User: A tyrosine sits beside a stretch of hydrophobic side chains on the MH2 domain of daf-3, a Smad protein from Caenorhabditis elegans. What does this site want from a 64-residue minibinder?

Target sequence: WGTIVYYEKNLQIGEKKCSRGNFHVDGGFICSENRYSLGLEPNPIREPVAFKVRKAIVDGIRFSYKKDGSVWLQNRMKYPVFVTSGYLDEQSGGLKKDKVHKVYGCASIKTFGFNVSKQIIRDALLSKQMATMYLQGKLTPMNYIYEKKTQEELRREATRTTDSLAKYCCVRVSFCKGFGEAYPERPSIHDCPVWIELKINIAYDFMDSICQYITNCFEPLGME

Starting binder: GVEDFTPEEKAQLERYEREARRIIDAGDPKRAFDLVVEANAIIPNADVWVELLVRVFDYGIERQ

In silico complex, binder last:
Amino acid sequence: WGTIVYYEKNLQIGEKKCSRGNFHVDGGFICSENRYSLGLEPNPIREPVAFKVRKAIVDGIRFSYKKDGSVWLQNRMKYPVFVTSGYLDEQSGGLKKDKVHKVYGCASIKTFGFNVSKQIIRDALLSKQMATMYLQGKLTPMNYIYEKKTQEELRREATRTTDSLAKYCCVRVSFCKGFGEAYPERPSIHDCPVWIELKINIAYDFMDSICQYITNCFEPLGME
Amino acid sequence: GVEDFTPEEKAQLERYEREARRIIDAGDPKRAFDLVVEANAIIPNADVWVELLVRVFDYGIERQ
């Protein structure tokens, strides 16, 4: 149902597929169908701080993949974890992008909801496609939906990358070390010594299928 | 927007709209898209063309 990618700063260290509905990421040395144990993952250039964080993980975290496509995280550590996702940004009203959620030991948080992410991806891709068609002259700007937008706004929407939507398909977790505005020394998760990205299959498959549909339907190739 | 179409334009708009809806209902959204683009080039500035394109877009969403 997902793939976990393990990072130390900008370096991808390893990955593991999530095949069980309850899936653990911990500091142990034995992986299984329900467990990604980070203790065996080598890094020849590992920093001293990463050694300290890895030693502190121990029981780690648990992801719970629900029947409705939601994903919950339980922190089983003594130390906090720091979580971001496009889903969490939307649940915060969208006022702050990439808001970092501190999750204390024994606490649980809903990190992803498929119905919410699906609606956001649909709205963004529709807006992008309609803006593209107006700029190409395939539609005129005289409809009530788009007539209030400037050429600059339309160009920004039309040039929005599908990579910008990837955050609605994944969950990022930093172990022990916070990032963002509250931690000036680590402005991004890529500055964190030990972190993971959970990629959620149903969300990526939905986005890929819609992008393929748009290409096949809304970008007709001229018959030569 | 508020359309100010001639009676002939209104009749032609209605014919294009019926055909596009029929093609979408027949399960051919790509052909419906092509027809709406053609119709907009002939009778520009009709809100119904955008409504039909949203329906073509959501046809793909509903199939996922």
């Amino acid at each position: 149902w997902g793939t976990i990618v393990y990072y130390e700063k900008n370096l991808q260290i390893g990955e593991k597929k999530c095949s069980r509905g309850n899936f653990h990421v911990d500091g142990g040395f034995i992986c299984s169908e329900n467990r990604y144990s980070l203790g065996l993952e080598p890094n020849p250039i590992r920093e001293p701080v990463a050694f300290k964080v890895r030693k502190a993980i121990v029981d780690g975290i648990r992801f719970s993949y629900k029947k409705d496509g939601s994903v919950w995280l339980q922190n089983r550590m003594k130390y906090p974890v720091f979580v971001t996702s496009g889903y969490l940004d939307e649940q915060s009203g969208g006022l702050k992008k990439d808001k970092v959620h501190k999750v204390y030991g024994c606490a649980s948080i809903k990190t992803f909801g498929f119905n919410v992410s699906k609606q956001i991806i649909r709205d963004a891709l529709l807006s992008k496609q309609m803006a593209t068609m107006y700029l190409q002259g395939k539609l005129t700007p005289m409809n009530y939906i788009y007539e209030k937008k400037t050429q600059e706004e339309l160009r920004r929407e039309a040039t929005r990358t599908t990579d910008s939507l990837a955050k609605y398909c994944c969950v990022r977790v930093s172990f022990c070390k916070g990032f963002g505005e509250a931690y000036p020394e680590r402005p991004s998760i890529h500055d964190c010594p030990v972190w993971i990205e959970l990629k959620i299959n149903i969300a990526y498959d939905f986005m890929d299928s819609i992008c393929q549909y748009i290409t096949n339907c809304f970008e007709p190739l001229g018959m030569e | 927007g508020v359309e100010d179409f001639t009676p002939e334009e209104k009749a032609q708009l209605e014919r294009y709209e019926r055909e596009a809806r029929r093609i979408i209902d027949a399960g051919d959204p790509k052909r419906a898209f092509d027809l709406v683009v053609e119709a907009n080039a002939i009778i520009p500035n009709a809100d119904v063309w955008v409504e039909l394109l949203v329906r073509v877009f959501d046809y793909g969403i509903e199939r996922q």

Model: That tyrosine is the target's Tyr213; here, every residue numbered above 64 belongs to the target, and every mutation is in the binder. The structures are computed, and each mutation's effect is inferred from those predictions rather than measured.

At the start, the binder's third helix lays Leu53, Phe57 and Ile61 along the hydrophobic stretch, while Asp58 forms a salt bridge with the target's Arg122. Its second helix brings Pro29 to Tyr213, and Phe33 to Met133 and Phe218.

User: What happens with Asp34Phe + Asn45Ile + Ile61Met?

Model: Predicted affinity is about unchanged, so the starting design stays the running best. The pose shifts, and Phe34 in the second helix finds the target's Leu221, but the loop loses the hydrogen bonds from Asn45 to Thr140. In the third helix, Met61 keeps Ile210 and trades Arg122 and Phe206 for Tyr213. Gains and losses may cancel.

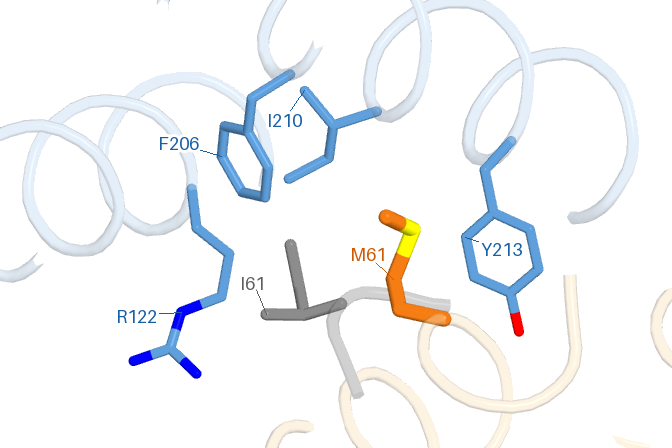
Ile61Met is shown with the old side chain in gray, the new one in orange, and the target's Arg122, Phe206, Ile210 and Tyr213 in blue. In every panel, a dashed line is a polar contact in that particular model; a bond that most other predictions lack is treated as absent in the text.

User: And Pro29Val + Asp34Leu + Asn45Phe?

Model: Predicted affinity decreases sharply. No reliable pose emerges, so the new contacts are unknown. Pro29 originally rests on Tyr213, Asp34 has no stable partner, and Asn45 hydrogen-bonds to Thr140. Losing those bonds is unlikely to be the whole explanation, since the previous round tolerates it.

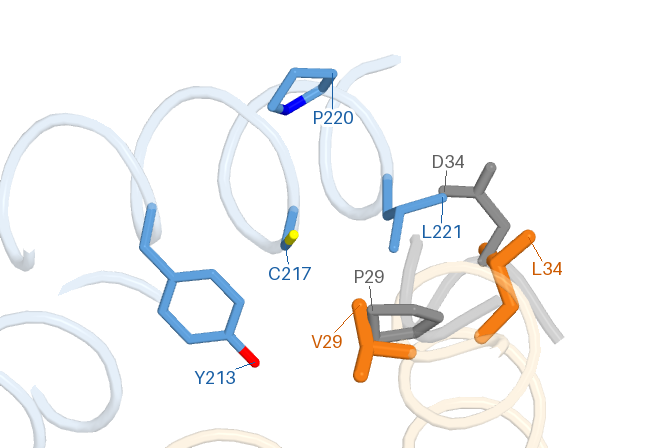
Pro29Val + Asp34Leu is shown beside the target's Tyr213, Cys217, Pro220 and Leu221.

User: What about Asn40Phe + Phe57Leu + Asp58Gln?

Model: There is a large decrease in predicted affinity, and the binder's placement becomes uncertain. In the running best, Asn40 in the second helix bonds to the backbone of Lys138, Phe57 nestles among Leu126, Ile214 and Phe218, and Asp58 pairs with Arg122. The mutations remove a polar group, a ring and a charge together, and any of these could matter.

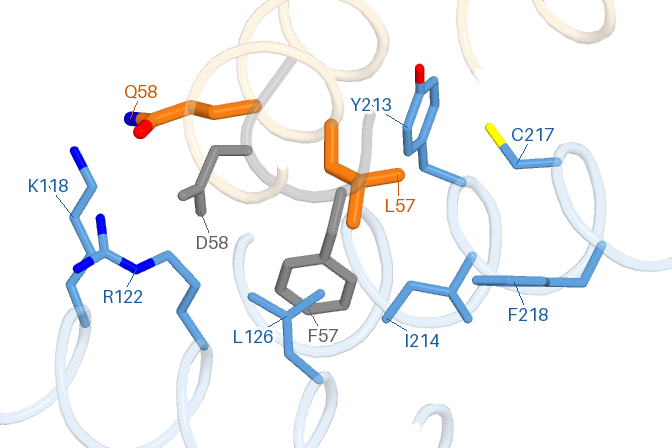
Phe57Leu + Asp58Gln appears with target residues including Arg122, Leu126, Ile214 and Phe218.

User: How does Asn40Gln + Leu53Val + Tyr59Ile fare?

Model: Predicted affinity decreases. In a shifted pose, Gln40 hydrogen-bonds to Thr140 instead of Lys138, and Ile59 loses the tyrosine's faint contact with Tyr213. Where Leu53 reaches Met130, Met133 and Leu139, the shorter valine reaches only Met130. Underfilling that hydrophobic patch is a plausible cause, though it is not tested alone.

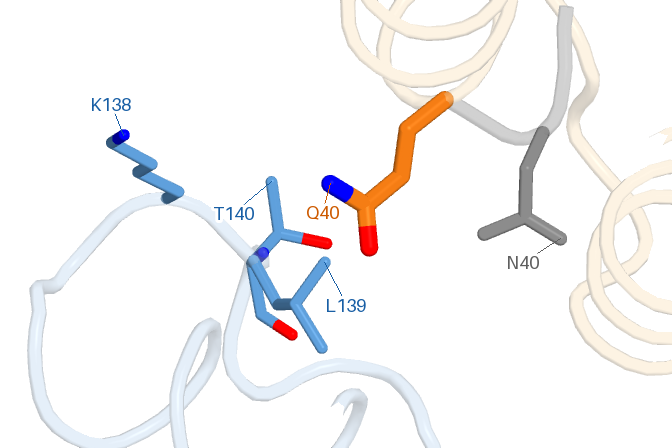
Asn40Gln is shown near the target's Lys138, Leu139 and Thr140, with the old binder laid onto the new pose.

User: What does Gly1Leu do?

Model: It leaves predicted affinity much the same and is not kept. Glycine at the binder's N-terminus only grazes Met142 and Asn143, whereas leucine leans on Tyr144. An extra contact from a chain end, which is often mobile, may be worth little.

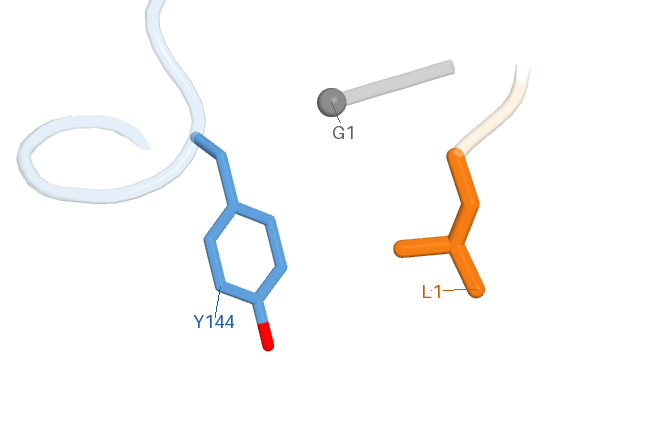
Gly1Leu is shown beside the target's Tyr144, with the old binder superimposed on the new pose.

User: And Leu53Tyr + Asp58Gln + Gly60Leu?

Model: Predicted affinity decreases greatly, with no dependable pose to inspect. All three lie in the third helix. Tyrosine may bring an unsatisfied hydroxyl between Met130 and Met133, and glutamine lacks the charge that pairs with Arg122. Gly60 lies just within reach of Ile210 and Tyr213, where leucine might not fit.

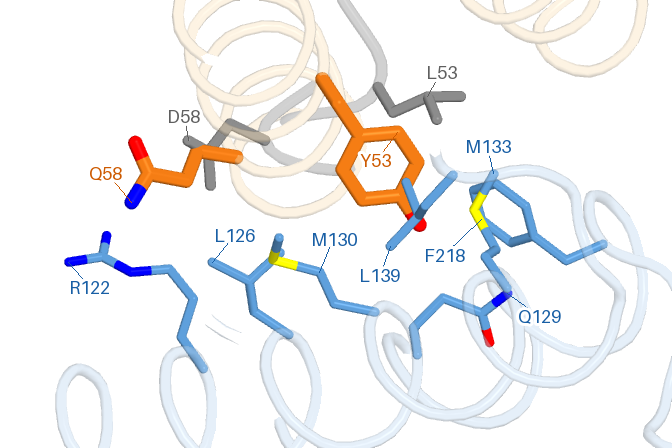
Leu53Tyr + Asp58Gln appears with target residues including Arg122, Met130, Met133 and Leu139.

User: What comes of Asp47Ala?

Model: Predicted affinity holds roughly steady, and the running best stands. Asp47, early in the third helix, sits against Asn143, while alanine merely brushes Met142. The aspartate therefore seems dispensable in this pose.

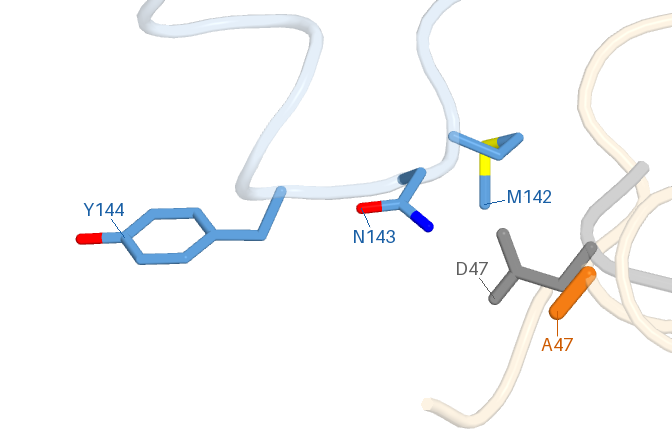
Asp47Ala is shown next to the target's Met142, Asn143 and Tyr144.

User: How about Gly1Ile + Val50Ser + Tyr59Leu?

Model: This round decreases predicted affinity. Ile1 gains packing and a backbone hydrogen bond at Tyr144. In the third helix, however, position 50 turns polar and moves from Leu139 to Ile145, and Leu59 has no lasting contact. The binder's Gln64 also leaves Phe206 and Ile210, so the lost packing may outweigh the gain.

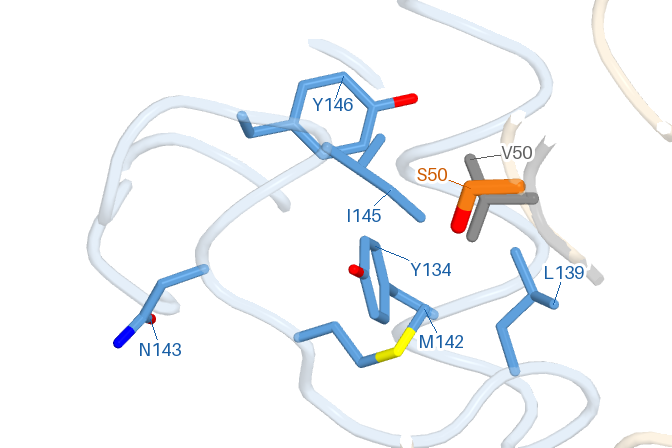
Val50Ser appears among target residues including Leu139, Met142 and Ile145.

User: What is the effect of Gln64Arg?

Model: Predicted affinity hardly moves, so glutamine stays. At the binder's C-terminus, either residue lies against Phe206, Ser209 and Ile210 and hydrogen-bonds to Ser209. Both offer a flexible chain with a polar tip, which may make them interchangeable here.

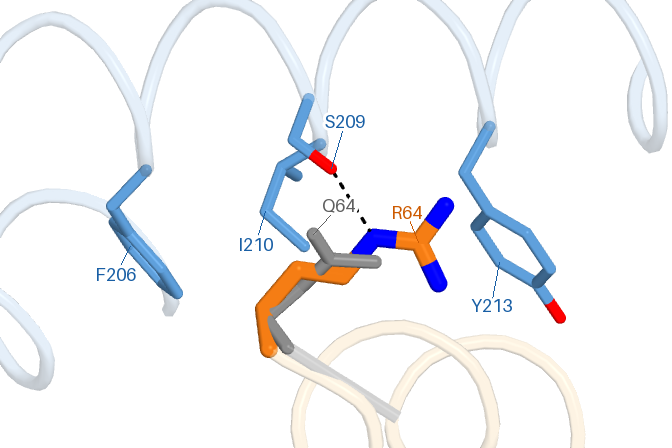
Gln64Arg is shown with the target's Phe206, Ser209, Ile210 and Tyr213.

User: And Phe33Val + Val54Asp + Gly60Leu?

Model: A steep decrease in predicted affinity follows, without a trustworthy pose. Position 33 loses the ring that meets Met133 and Phe218, a charge replaces the valine facing Leu126, and position 60 gains bulk. Each could disturb the fit, but this round cannot separate them.

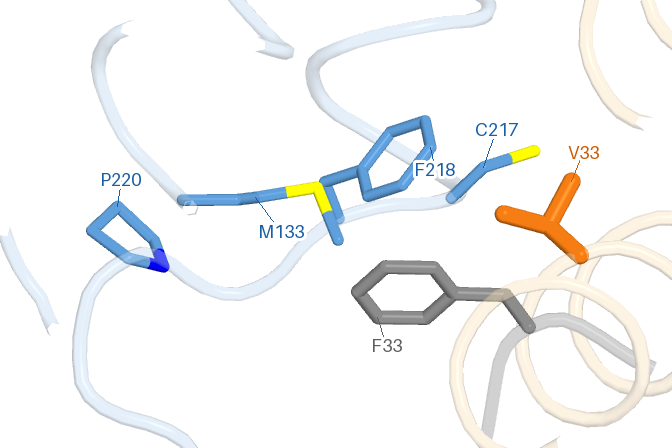
Phe33Val is shown near the target's Met133, Cys217, Phe218 and Pro220.

User: What about Asp47Glu + Val54Trp + Gly60Val?

Model: Predicted affinity again decreases sharply, and the binder cannot be placed with confidence. Position 47 tolerates alanine, so glutamate seems the least likely cause. Tryptophan could crowd Leu126, or Val60 could push the third helix away from Ile210 and Tyr213.

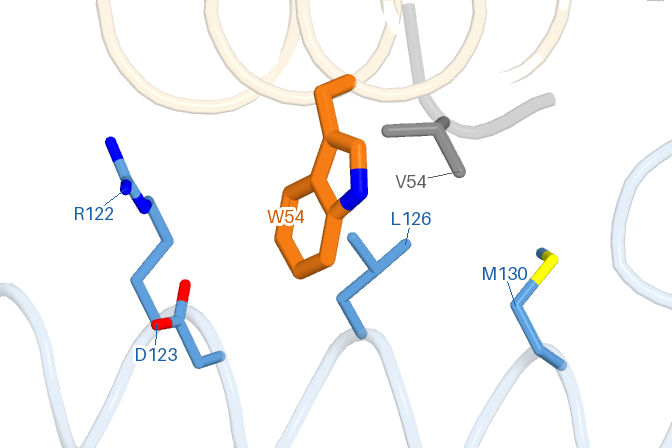
Val54Trp appears beside the target's Arg122, Asp123, Leu126 and Met130.

User: How does Val50Leu + Val56Met + Phe57Val turn out?

Model: Predicted affinity decreases. The pose moves, Leu50 leaves Leu139, and Met56 loses the valine's packing with Phe218 and its backbone hydrogen bond to Tyr213. Val57 keeps Arg122 and Leu126 but no longer reaches Ile214 or Phe218. This suggests that the ring helps by bridging two target helices, though the other losses may contribute.

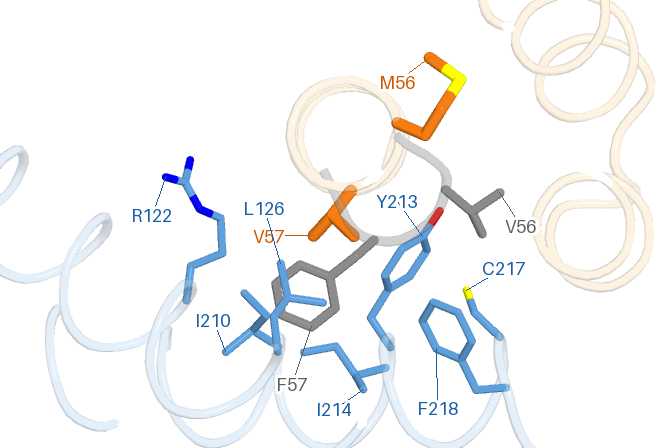
Val56Met + Phe57Val is shown with target residues including Arg122, Leu126, Tyr213 and Phe218.

User: And Asn45Tyr + Asp58Gln + Gly60Phe?

Model: The decrease in predicted affinity is large, and no pose is convincing. The mutations replace Thr140's hydrogen-bonding partner, neutralize the charge facing Arg122 and put a ring where there is no side chain. Every round that alters Asp58 or Gly60 so far ends this way, although always alongside other mutations.

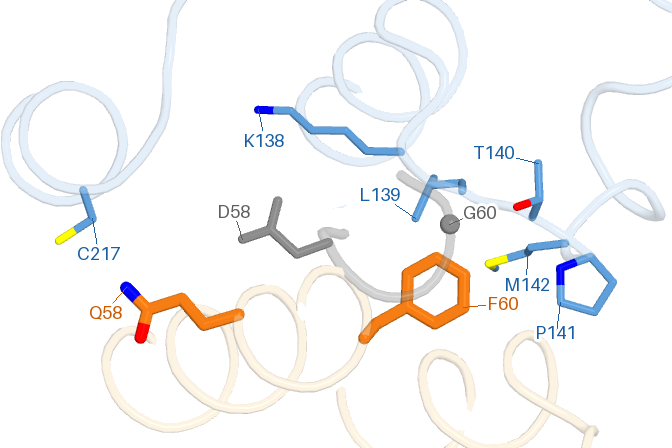
Asp58Gln + Gly60Phe is drawn with target residues including Lys138, Thr140, Met142 and Cys217, the old binder overlaid on the new pose.

User: What does Ile61Phe do?

Model: Predicted affinity increases, and this becomes the running best. Near the end of the third helix, isoleucine contacts Arg122, Phe206 and Ile210; phenylalanine keeps the first two and reaches Lys118 in place of Ile210. As a lone mutation, it earns the credit. Its broad ring probably fits better against Phe206 and the hydrocarbon stems of lysine and arginine.

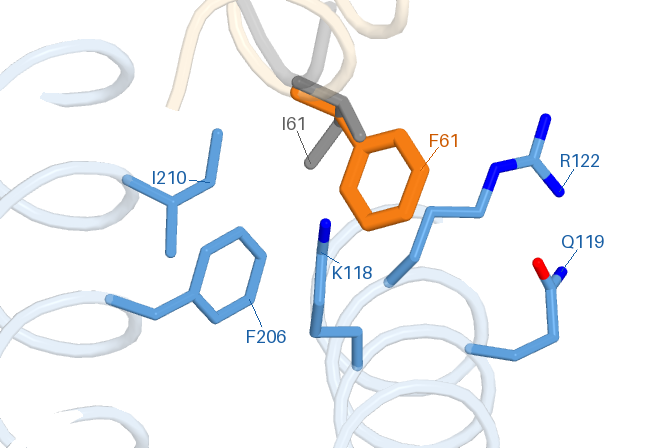
Ile61Phe is shown among the target's Lys118, Gln119, Arg122, Phe206 and Ile210.

User: With Phe61 in place, what about Ala46Pro + Val50Glu + Leu53Phe?

Model: Predicted affinity increases greatly, and all three are carried forward. The binder settles into a shifted pose. At the start of the third helix, Pro46 meets Met142, Tyr144 and Ile145, where alanine has no stable contact. Glu50 lies against Met130, replacing a marginal contact with Leu139. Phe53 retains Met130 and Met133 and adds Leu126 and Phe218, while the binder's Asn40 and Trp49 take over Leu139. Fuller coverage of this hydrophobic surface is a likely reason, but no single mutation can claim it.

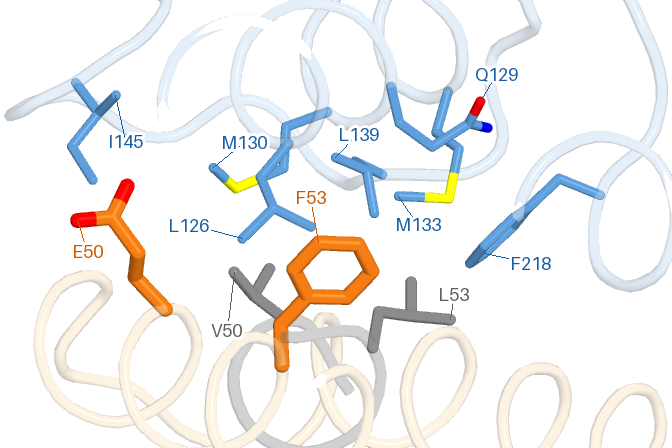
Val50Glu + Leu53Phe appears with target residues including Leu126, Met130, Met133 and Phe218.

User: What happens with Lys30Phe?

Model: It decreases predicted affinity, so lysine stays. Lys30 in the second helix only skims Asn216 and Cys217, whereas phenylalanine presses against Cys217, Phe218 and Glu219. Elsewhere, new polar contacts form, but Asn40 loses a hydrogen bond to Thr140 and Trp49 leaves Met142. The contacts do not clearly explain the decrease.

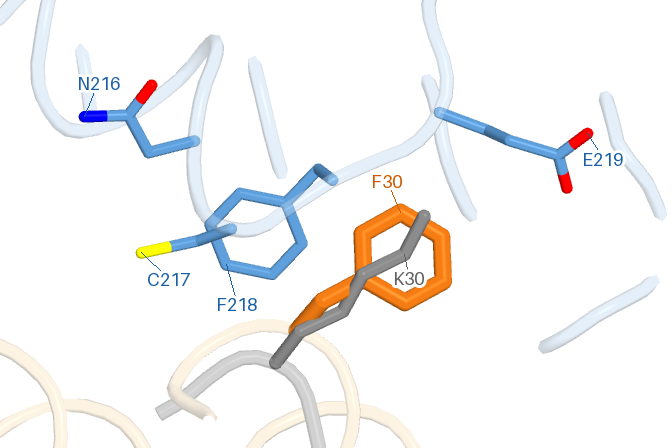
Lys30Phe is shown beside the target's Asn216, Cys217, Phe218 and Glu219.

User: And Pro29Phe + Phe33Val + Val54Lys?

Model: Predicted affinity stays about level, and none is adopted. Phe29 touches Cys217, as proline now does. Val33 keeps Phe218 but gives up Tyr213 and Cys217, while Lys54 rests more firmly on Leu126 than valine does. The ring at position 33 thus seems replaceable, at least in this combination.

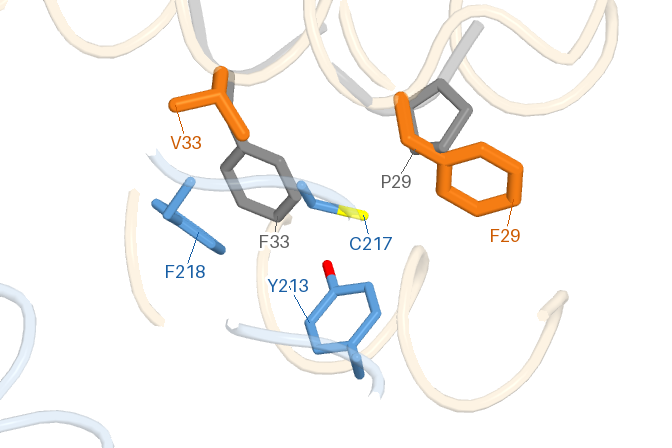
Pro29Phe + Phe33Val is shown with the target's Tyr213, Cys217 and Phe218.

User: How about Lys10Arg + Pro29Asp + Pro44Lys?

Model: An increase in predicted affinity makes this the running best. Position 10 in the first helix and position 44 in the loop have no consistent target contact before or after. Position 29 moves from Cys217 to Tyr213, where aspartate both packs and forms a hydrogen bond. A carboxylate suits a tyrosine hydroxyl, making this the most visible explanation, although the other mutations could act indirectly.

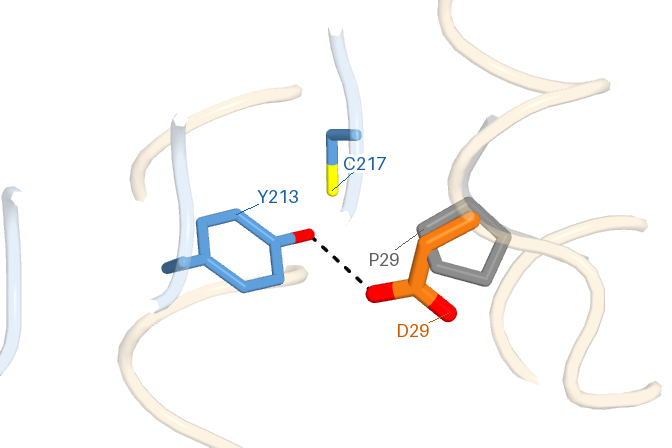
Pro29Asp is shown next to the target's Tyr213 and Cys217.

User: Which design is best overall?

Model: It is the one from that round: GVEDFTPEERAQLERYEREARRIIDAGDDKRAFDLVVEANAIIKNPDVWEELFVRVFDYGFERQ

It carries Lys10Arg + Pro29Asp + Pro44Lys + Ala46Pro + Val50Glu + Leu53Phe + Ile61Phe. Its interface is modelled with confidence, and its predicted affinity is far above that of the start.

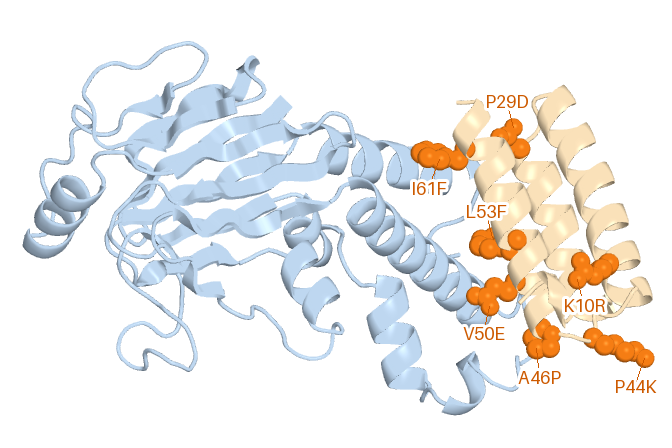
The whole final complex shows the target in pale blue and the binder in pale orange, with side chains that differ from the start as orange spheres.

User: So what does this target want from a binder?

Model: The predictions favor a row of aromatic rings along the binder's third helix. Phe53 covers the target's Leu126, Met130, Met133 and Phe218; Phe57 spans from Leu126 to Ile214 and Phe218; and Phe61 ends up against Phe206, Ser209, Ile210 and Tyr213. Pro46, Trp49 and Glu50 extend the packing across Met142, Leu139 and Met130. Of the retained mutations, only Ile61Phe shows its benefit alone.

Around that core, they favor polar side chains with specific partners: Asp58 with Arg122, Asn40 with Thr140, and Asp29 with Tyr213.

They argue against shrinking positions 53 or 57, neutralizing Asp58 or enlarging Gly60, though these warnings all come from combined mutations. Hydrophobic bulk at the edges is no shortcut either: leucine at position 1 leaves predicted affinity about unchanged, and phenylalanine at position 30 decreases it.